The target was a STAS domain-containing protein from Nocardia, with the sequence: MSTHFAAYPAGRPADRDGPEHGERVDLSTMPGARIIQFAVSHPRGDVTLIVVAGEIDLCTAPRLRDMLLRAYGSRVSTMVVDLSPVTFFAAAGLTTLIEAQAAAEQAAGRMVLITTVRCVDRVIEITGLSTTFRRVGSLAAALAETATGCEAGV

The starting design was an 89-residue minibinder: GEPDKGLSLKEIEKQIRKLENLLKEAKDDPEKRRKLKAQLRFFKKLRKFAKSGSKEAEKLIKDFFNASNLEELEKAYEKFKKKGFKFDE

Structure prediction before any mutation:
Amino acid sequence: MSTHFAAYPAGRPADRDGPEHGERVDLSTMPGARIIQFAVSHPRGDVTLIVVAGEIDLCTAPRLRDMLLRAYGSRVSTMVVDLSPVTFFAAAGLTTLIEAQAAAEQAAGRMVLITTVRCVDRVIEITGLSTTFRRVGSLAAALAETATGCEAGV
Amino acid sequence: GEPDKGLSLKEIEKQIRKLENLLKEAKDDPEKRRKLKAQLRFFKKLRKFAKSGSKEAEKLIKDFFNASNLEELEKAYEKFKKKGFKFDE
């Protein structure tokens, strides 16, 4: 059995200050223009929002994978990945999203994508993966979906 | 920077094996199986194209995976279609 420490401190508020400054991708030392940045927040106690900015390609996809997998392990039931600030999303990013979705399901959680930019939607469309990912058009839509129907009656 | 590598045949086959194993584990979950089958179809089509013997197949796959904007993506996909390859059917 491969286990991370289950000893998270009860008061481990990785996102207590809201989004940290973007994950450290030092632009001054990177050759070329391969840029990816993240902002992590918790708009609801059971939801982690990860906002992704920049370009997703073969060079940056590993950083996206590492961020998504690490952020999910913090006991949230839903991970919302907002791809709206992405300037480009290459097909290499799909493999990363597939892995993140599998990790969410192993943890009995779920992953929802916010896809509002044509480059992201186009890659998903031409690869035939339109129904593979749960996609919504806004954070409000993502939060409404994860509230599980009963809220409308209350 | 570092050479931009496309998705190699070796990596495509690795993804196929991973997805096939996940599909076996999802035998009682029809929705998960449907999602996994779509992903598997995507990689199997890439594998078939890479093995077609086309002199350009590996380069076209690399160009598609490394496209850096929508215009380049559309151009790469048009080249795929000219070679008779479509992801969706």

The site combined a largely nonpolar helical surface of the target (A91, A92, T95, I98, V123, I126, T127) with loop residues including L58, F88 and L129, and the charged E99, E105 and R122. All structures and binding effects described here were predicted by computation, and none was measured. Each trial changed the best binder so far, called the incumbent, and was ranked against it.

Trial 1, G6F+L46I+L70Q, ranked better and became the incumbent. Where glycine had only grazed target L58, F6 laid a ring against target T95, plausibly burying more surface. I46, like the leucine before it, made no lasting contact. Q70 gave up the leucine's packing on target R118 and R122 for lighter contacts, and binder L73 also lost some packing. The share of each change was unresolved.

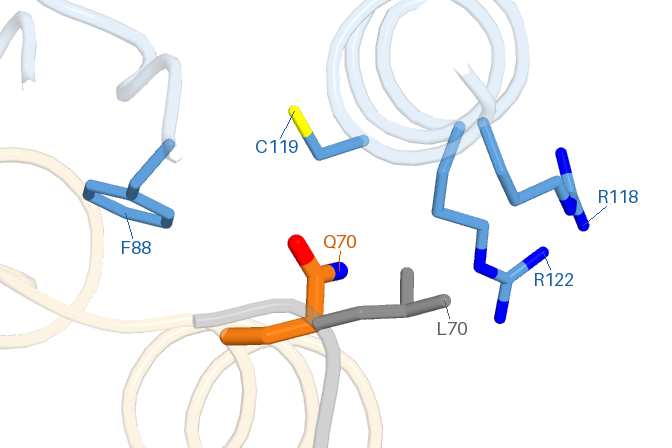
L70Q beside target F88, R118, C119 and R122, with the old side chain gray, the new one orange and target residues blue. Dashes in these pictures mark polar contacts in a single prediction; only those that persist from model to model count as bonds in the text.

In trial 2, F6Y+A38G+F42L ranked far worse, and the binder could not be placed reliably. Shrinking F42 may have left a gap against target T127 and L129, although glycine could also have loosened helix 3, and tyrosine added a hydroxyl near target T95.

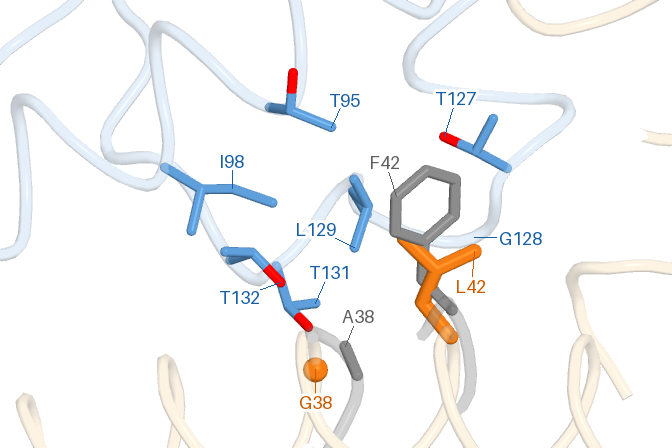
F42L and A38G, with target residues including T127, L129 and T132.

P3I+F42S+F43Y, in trial 3, brought a large predicted loss and no dependable binding geometry. Binder P3 had rested on target L58, and F43 on target T95 and I98. Removing the F42 ring while making its neighbour more polar probably suited this nonpolar surface poorly.

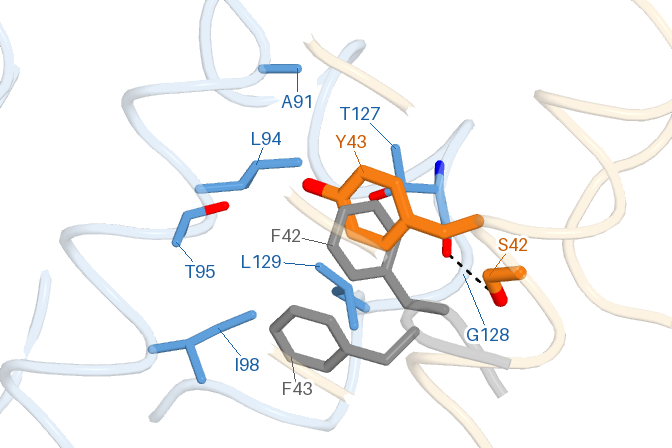
F42S and F43Y, with target residues including T95, I98, T127 and L129.

Trial 4, K32H+N66T+A67T, ranked worse, with an uncertain placement. The original residues had only brushed the target, around E105, L58 and F88 respectively, so their contacts did not explain the loss.

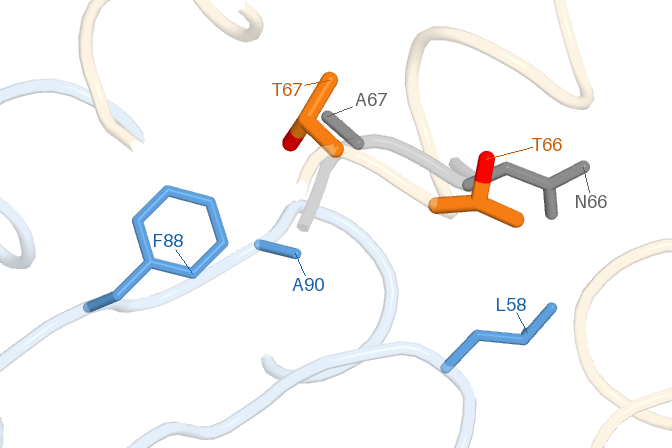
A67T and N66T near target L58, F88 and A90.

R34S+N69V+D88H ranked far worse in trial 5. Here too the replaced residues had been peripheral, lightly meeting target T131, F88 and G128, and no reliable complex emerged. Positions 69 and 88 lay in binder loops, whose shape may have mattered.

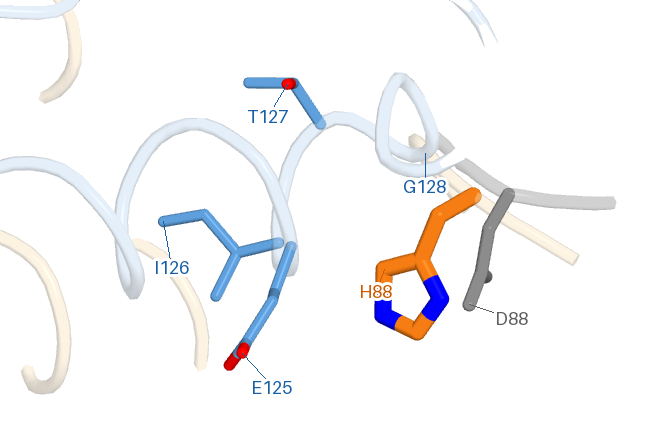
D88H beside target E125, I126, T127 and G128.

Trial 6 introduced A38L+N69M+F87Y, for a large predicted loss. With the new geometry unresolved, crowding was only a possibility: the small A38 had sat close to the target loop around L129, and F87 had lain against target I126 and T127, where a hydroxyl might not fit.

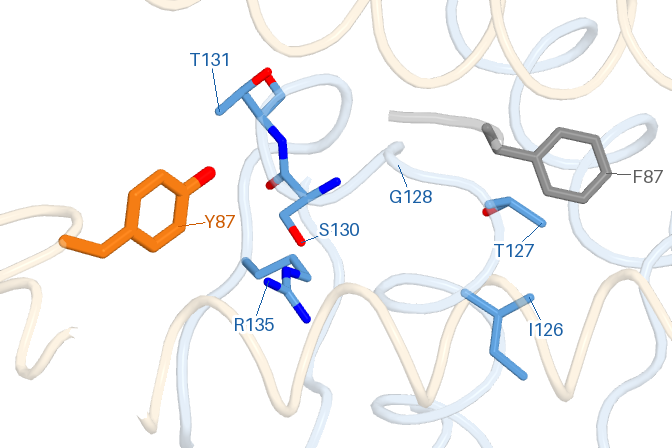
F87Y, superimposed on the earlier design's pose, near target I126, T127 and G128.

The single change Q15R ranked better in trial 7 and was kept. Glutamine on helix 2 had scarcely reached target E99, whereas the longer, positively charged arginine formed a salt bridge with it. The gain belonged to this change alone, most likely through that charge pairing.

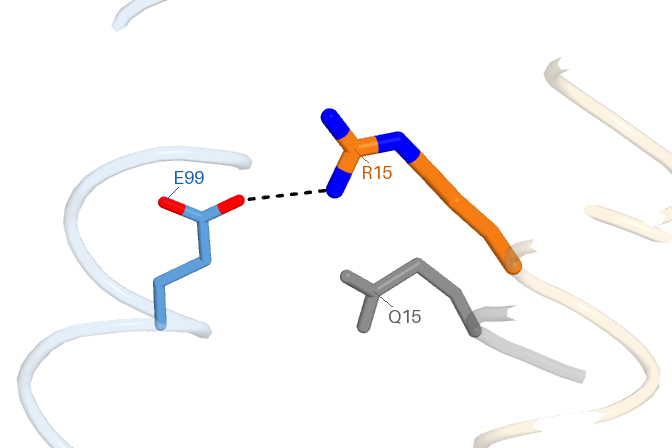
Q15R and target E99.

Trial 8, Q70E+Y77A+F87L, ranked far worse and gave no trustworthy pose. Binder Y77 and F87 had both covered target I126, so losing both rings may have exposed it. Glutamate also put a charge where Q70 had met target C119.

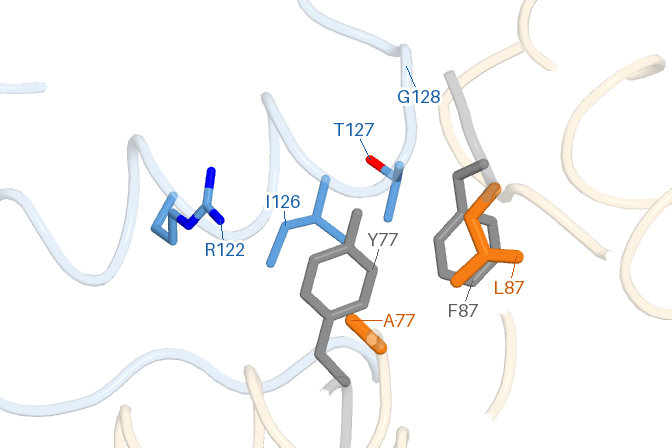
F87L and Y77A beside target R122, I126, T127 and G128.

A predicted gain followed R34E+K37E+D88N in trial 9, and all three were carried forward. On helix 3, E34 settled against target T131, which arginine had only skimmed, while position 37 stayed off the interface. N88 lightly touched target E125 as well as G128. Closer packing or the altered charge distribution could have contributed.

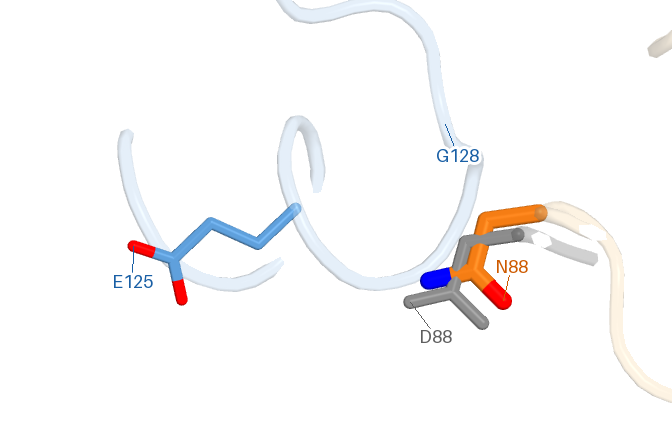
D88N near target E125 and G128.

In trial 10, F65Y+Y77R+F87M ranked far worse, leaving the binder's position in doubt. F65 had contacted target A91, while Y77 and F87 had shared target I126. Adding a hydroxyl and a charge to these nonpolar contacts was a plausible cause.

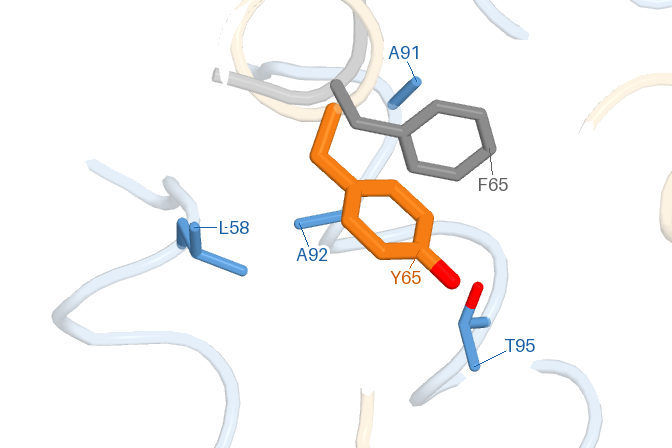
F65Y with target L58, A91, A92 and T95.

Trial 11, N69A+E74D+F87V, produced a large predicted loss, again without a credible pose. E74 on helix 5 had formed a salt bridge with target R122, which the shorter aspartate might not reach. Valine likewise offered target I126 and T127 less surface than phenylalanine.

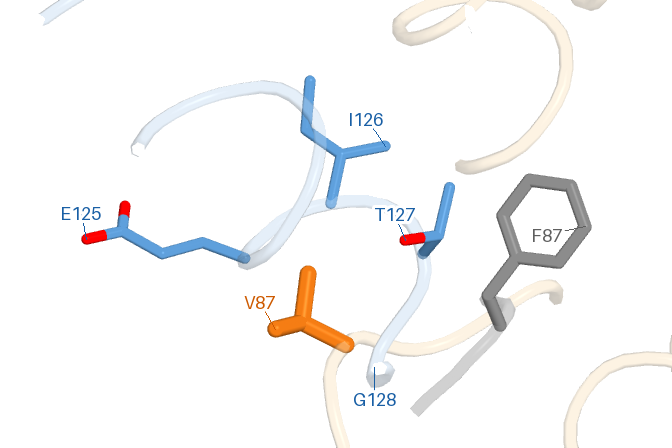
F87V, overlaid on the earlier design's pose, beside target E125, I126, T127 and G128.

F6Y+A38T+F64H ranked far worse in trial 12, and its contacts could not be assigned. F64 on helix 4 had spanned target A91, I126 and T127, a role for which the smaller, more polar histidine seemed ill suited. F6Y had now appeared in two losses, but never alone.

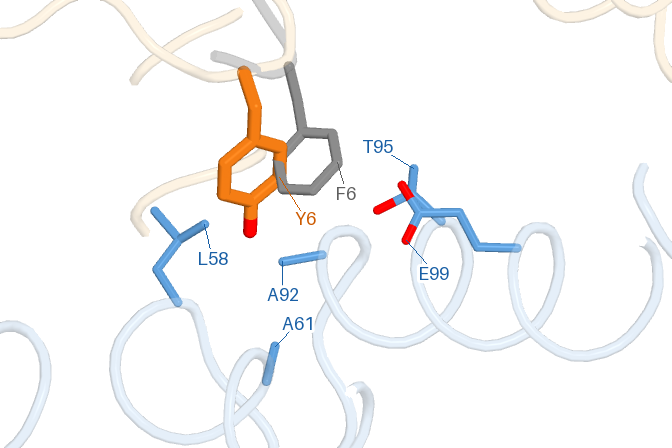
F6Y, placed on the earlier design's pose, near target L58, A92 and T95.

Trial 13, R15D+Q70L+F87L, also ranked far worse, with no settled placement. Aspartate replaced the arginine paired with target E99, presumably turning attraction into repulsion. Its effect could not be separated from restoring leucine at 70 or shrinking F87.

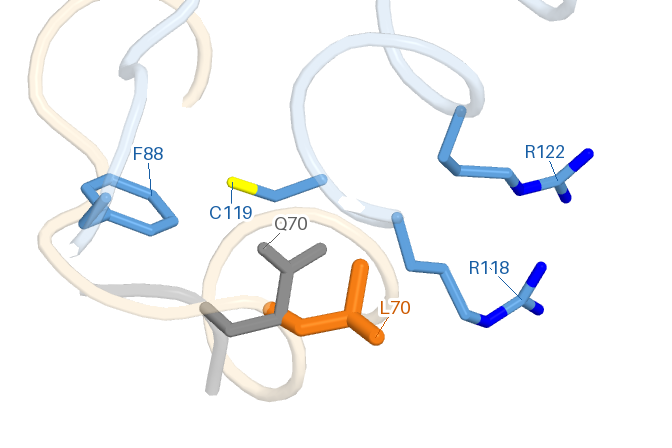
Q70L with target F88, R118, C119 and R122.

In trial 14, L73K+Y77F+F87N gave a large predicted loss. K73 kept the leucine's contact with target F88, left V123, and hydrogen-bonded to the target backbone at F89 and C119. F77 lay against target V123 and I126. However, N87 lost the ring's hold on target I126 and T127, and binder F64 also left I126. The new contacts apparently did not repay the lost packing or the possible cost of burying a lysine.

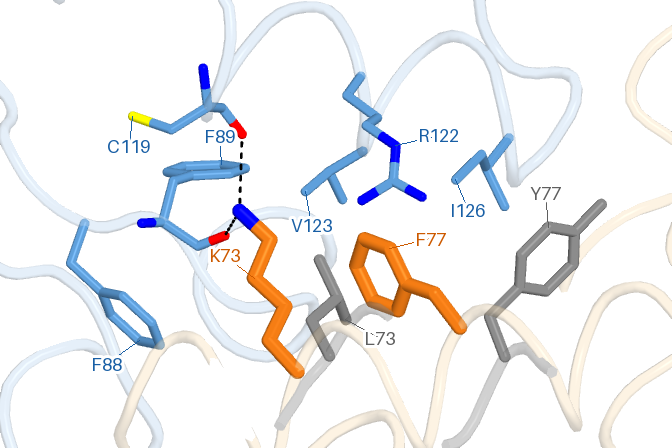
L73K and Y77F among target F88, F89, C119, R122, V123 and I126.

P3V+L22R+L73Q ranked better in trial 15 and became the incumbent. Positions 3 and 22 had lacked stable contacts in the previous incumbent; now V3 met target L58, and R22 lay on target A102 and formed a salt bridge with E105. Q73 stayed against target F88 while its neutral amide hydrogen-bonded to the target backbone at F89 and A91. Binder E2, F43 and F65 gained packing, whereas N66 and F87 lost some. Any of the three changes could have helped.

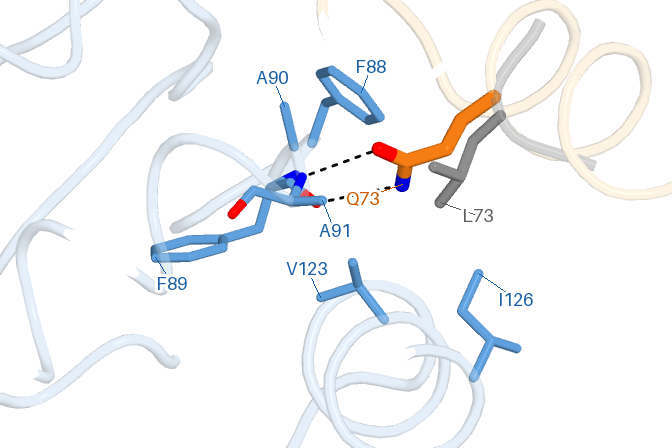
L73Q among target F88, F89, A90, A91, V123 and I126.

F65I alone ranked about the same in trial 16 and was not adopted. Isoleucine exchanged the ring's contacts with target A91 and A92 for packing on target L58, and binder Q70 left target C119. One hydrophobic contact seemingly substituted for another.

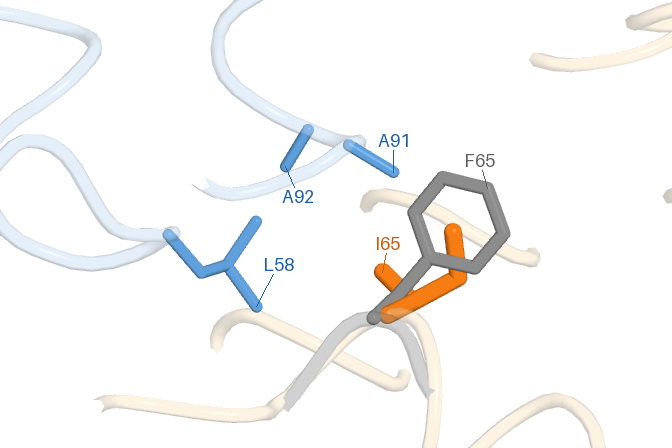
F65I beside target L58, A91 and A92.

Trial 17, I61L+N69S+F87L, left the ranking essentially unchanged, and the incumbent stood. Position 61 remained off the interface and 69 at its margin. L87 only grazed target I126 and T127, and binder F64 lost T127, but binder N88 gained a hydrogen bond to the backbone of target E125. F87L was thus tolerated in this setting, which cautioned against blaming it alone for trials 8 and 13.

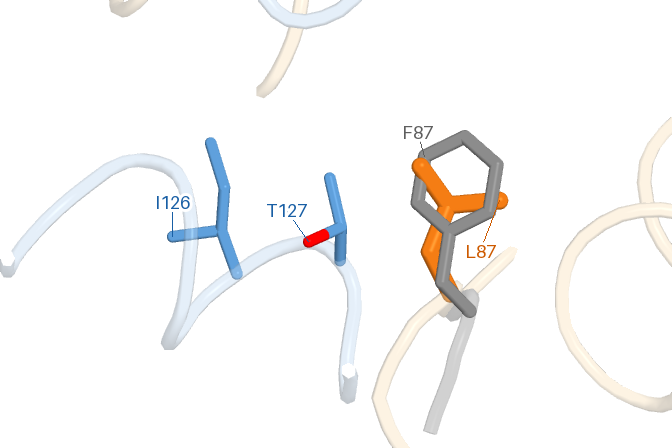
F87L with target I126 and T127.

In trial 18, E2L+S52E+E58K brought no clear gain or loss and was not retained. Position 2 shifted its packing from target L58 to C59, while binder positions 52 and 58 remained without stable contacts. Binder N66 and F87 regained packing on target L58 and I126 respectively, without evident benefit.

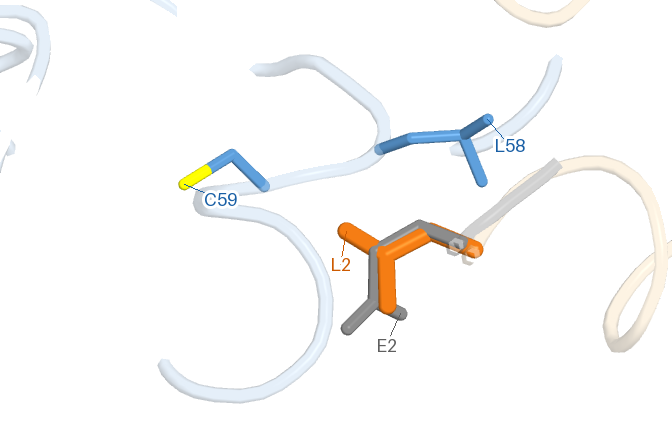
E2L beside target L58 and C59.

The best design was that of trial 15, which carried P3V+G6F+Q15R+L22R+R34E+K37E+L46I+L70Q+L73Q+D88N. It ranked far better than the start and had a confidently predicted interface. Its sequence was: GEVDKFLSLKEIEKRIRKLENRLKEAKDDPEKREKLEAQLRFFKKIRKFAKSGSKEAEKLIKDFFNASNQEEQEKAYEKFKKKGFKFNE

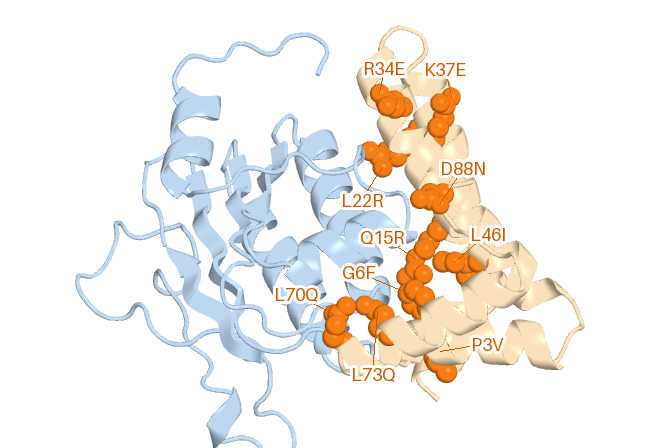
The whole final complex, with the target pale blue, the binder pale orange and side chains differing from the start as orange spheres.

Taken together, the predictions favored a hydrophobic centre, with binder F6, F42, F43 and F64 covering the target surface around A91, T95, I98, T127 and L129, and Y77 on target I126. Position 65 accepted phenylalanine or isoleucine, and position 87 phenylalanine or, in one setting, leucine. Around this centre they favored long, complementary charges: R15 for target E99, the only gain traced to a single change, along with R22 and K35 for target E105 and E74 for target R122. The preferred design also placed a small hydrophobe at position 3 against target L58, and glutamine at 73, where it could bond to the target backbone. The predictions argued against reversing the charge at 15, and against making the rings at 42, 43, 64 and 77 smaller or more polar, although these warnings rested on combined changes.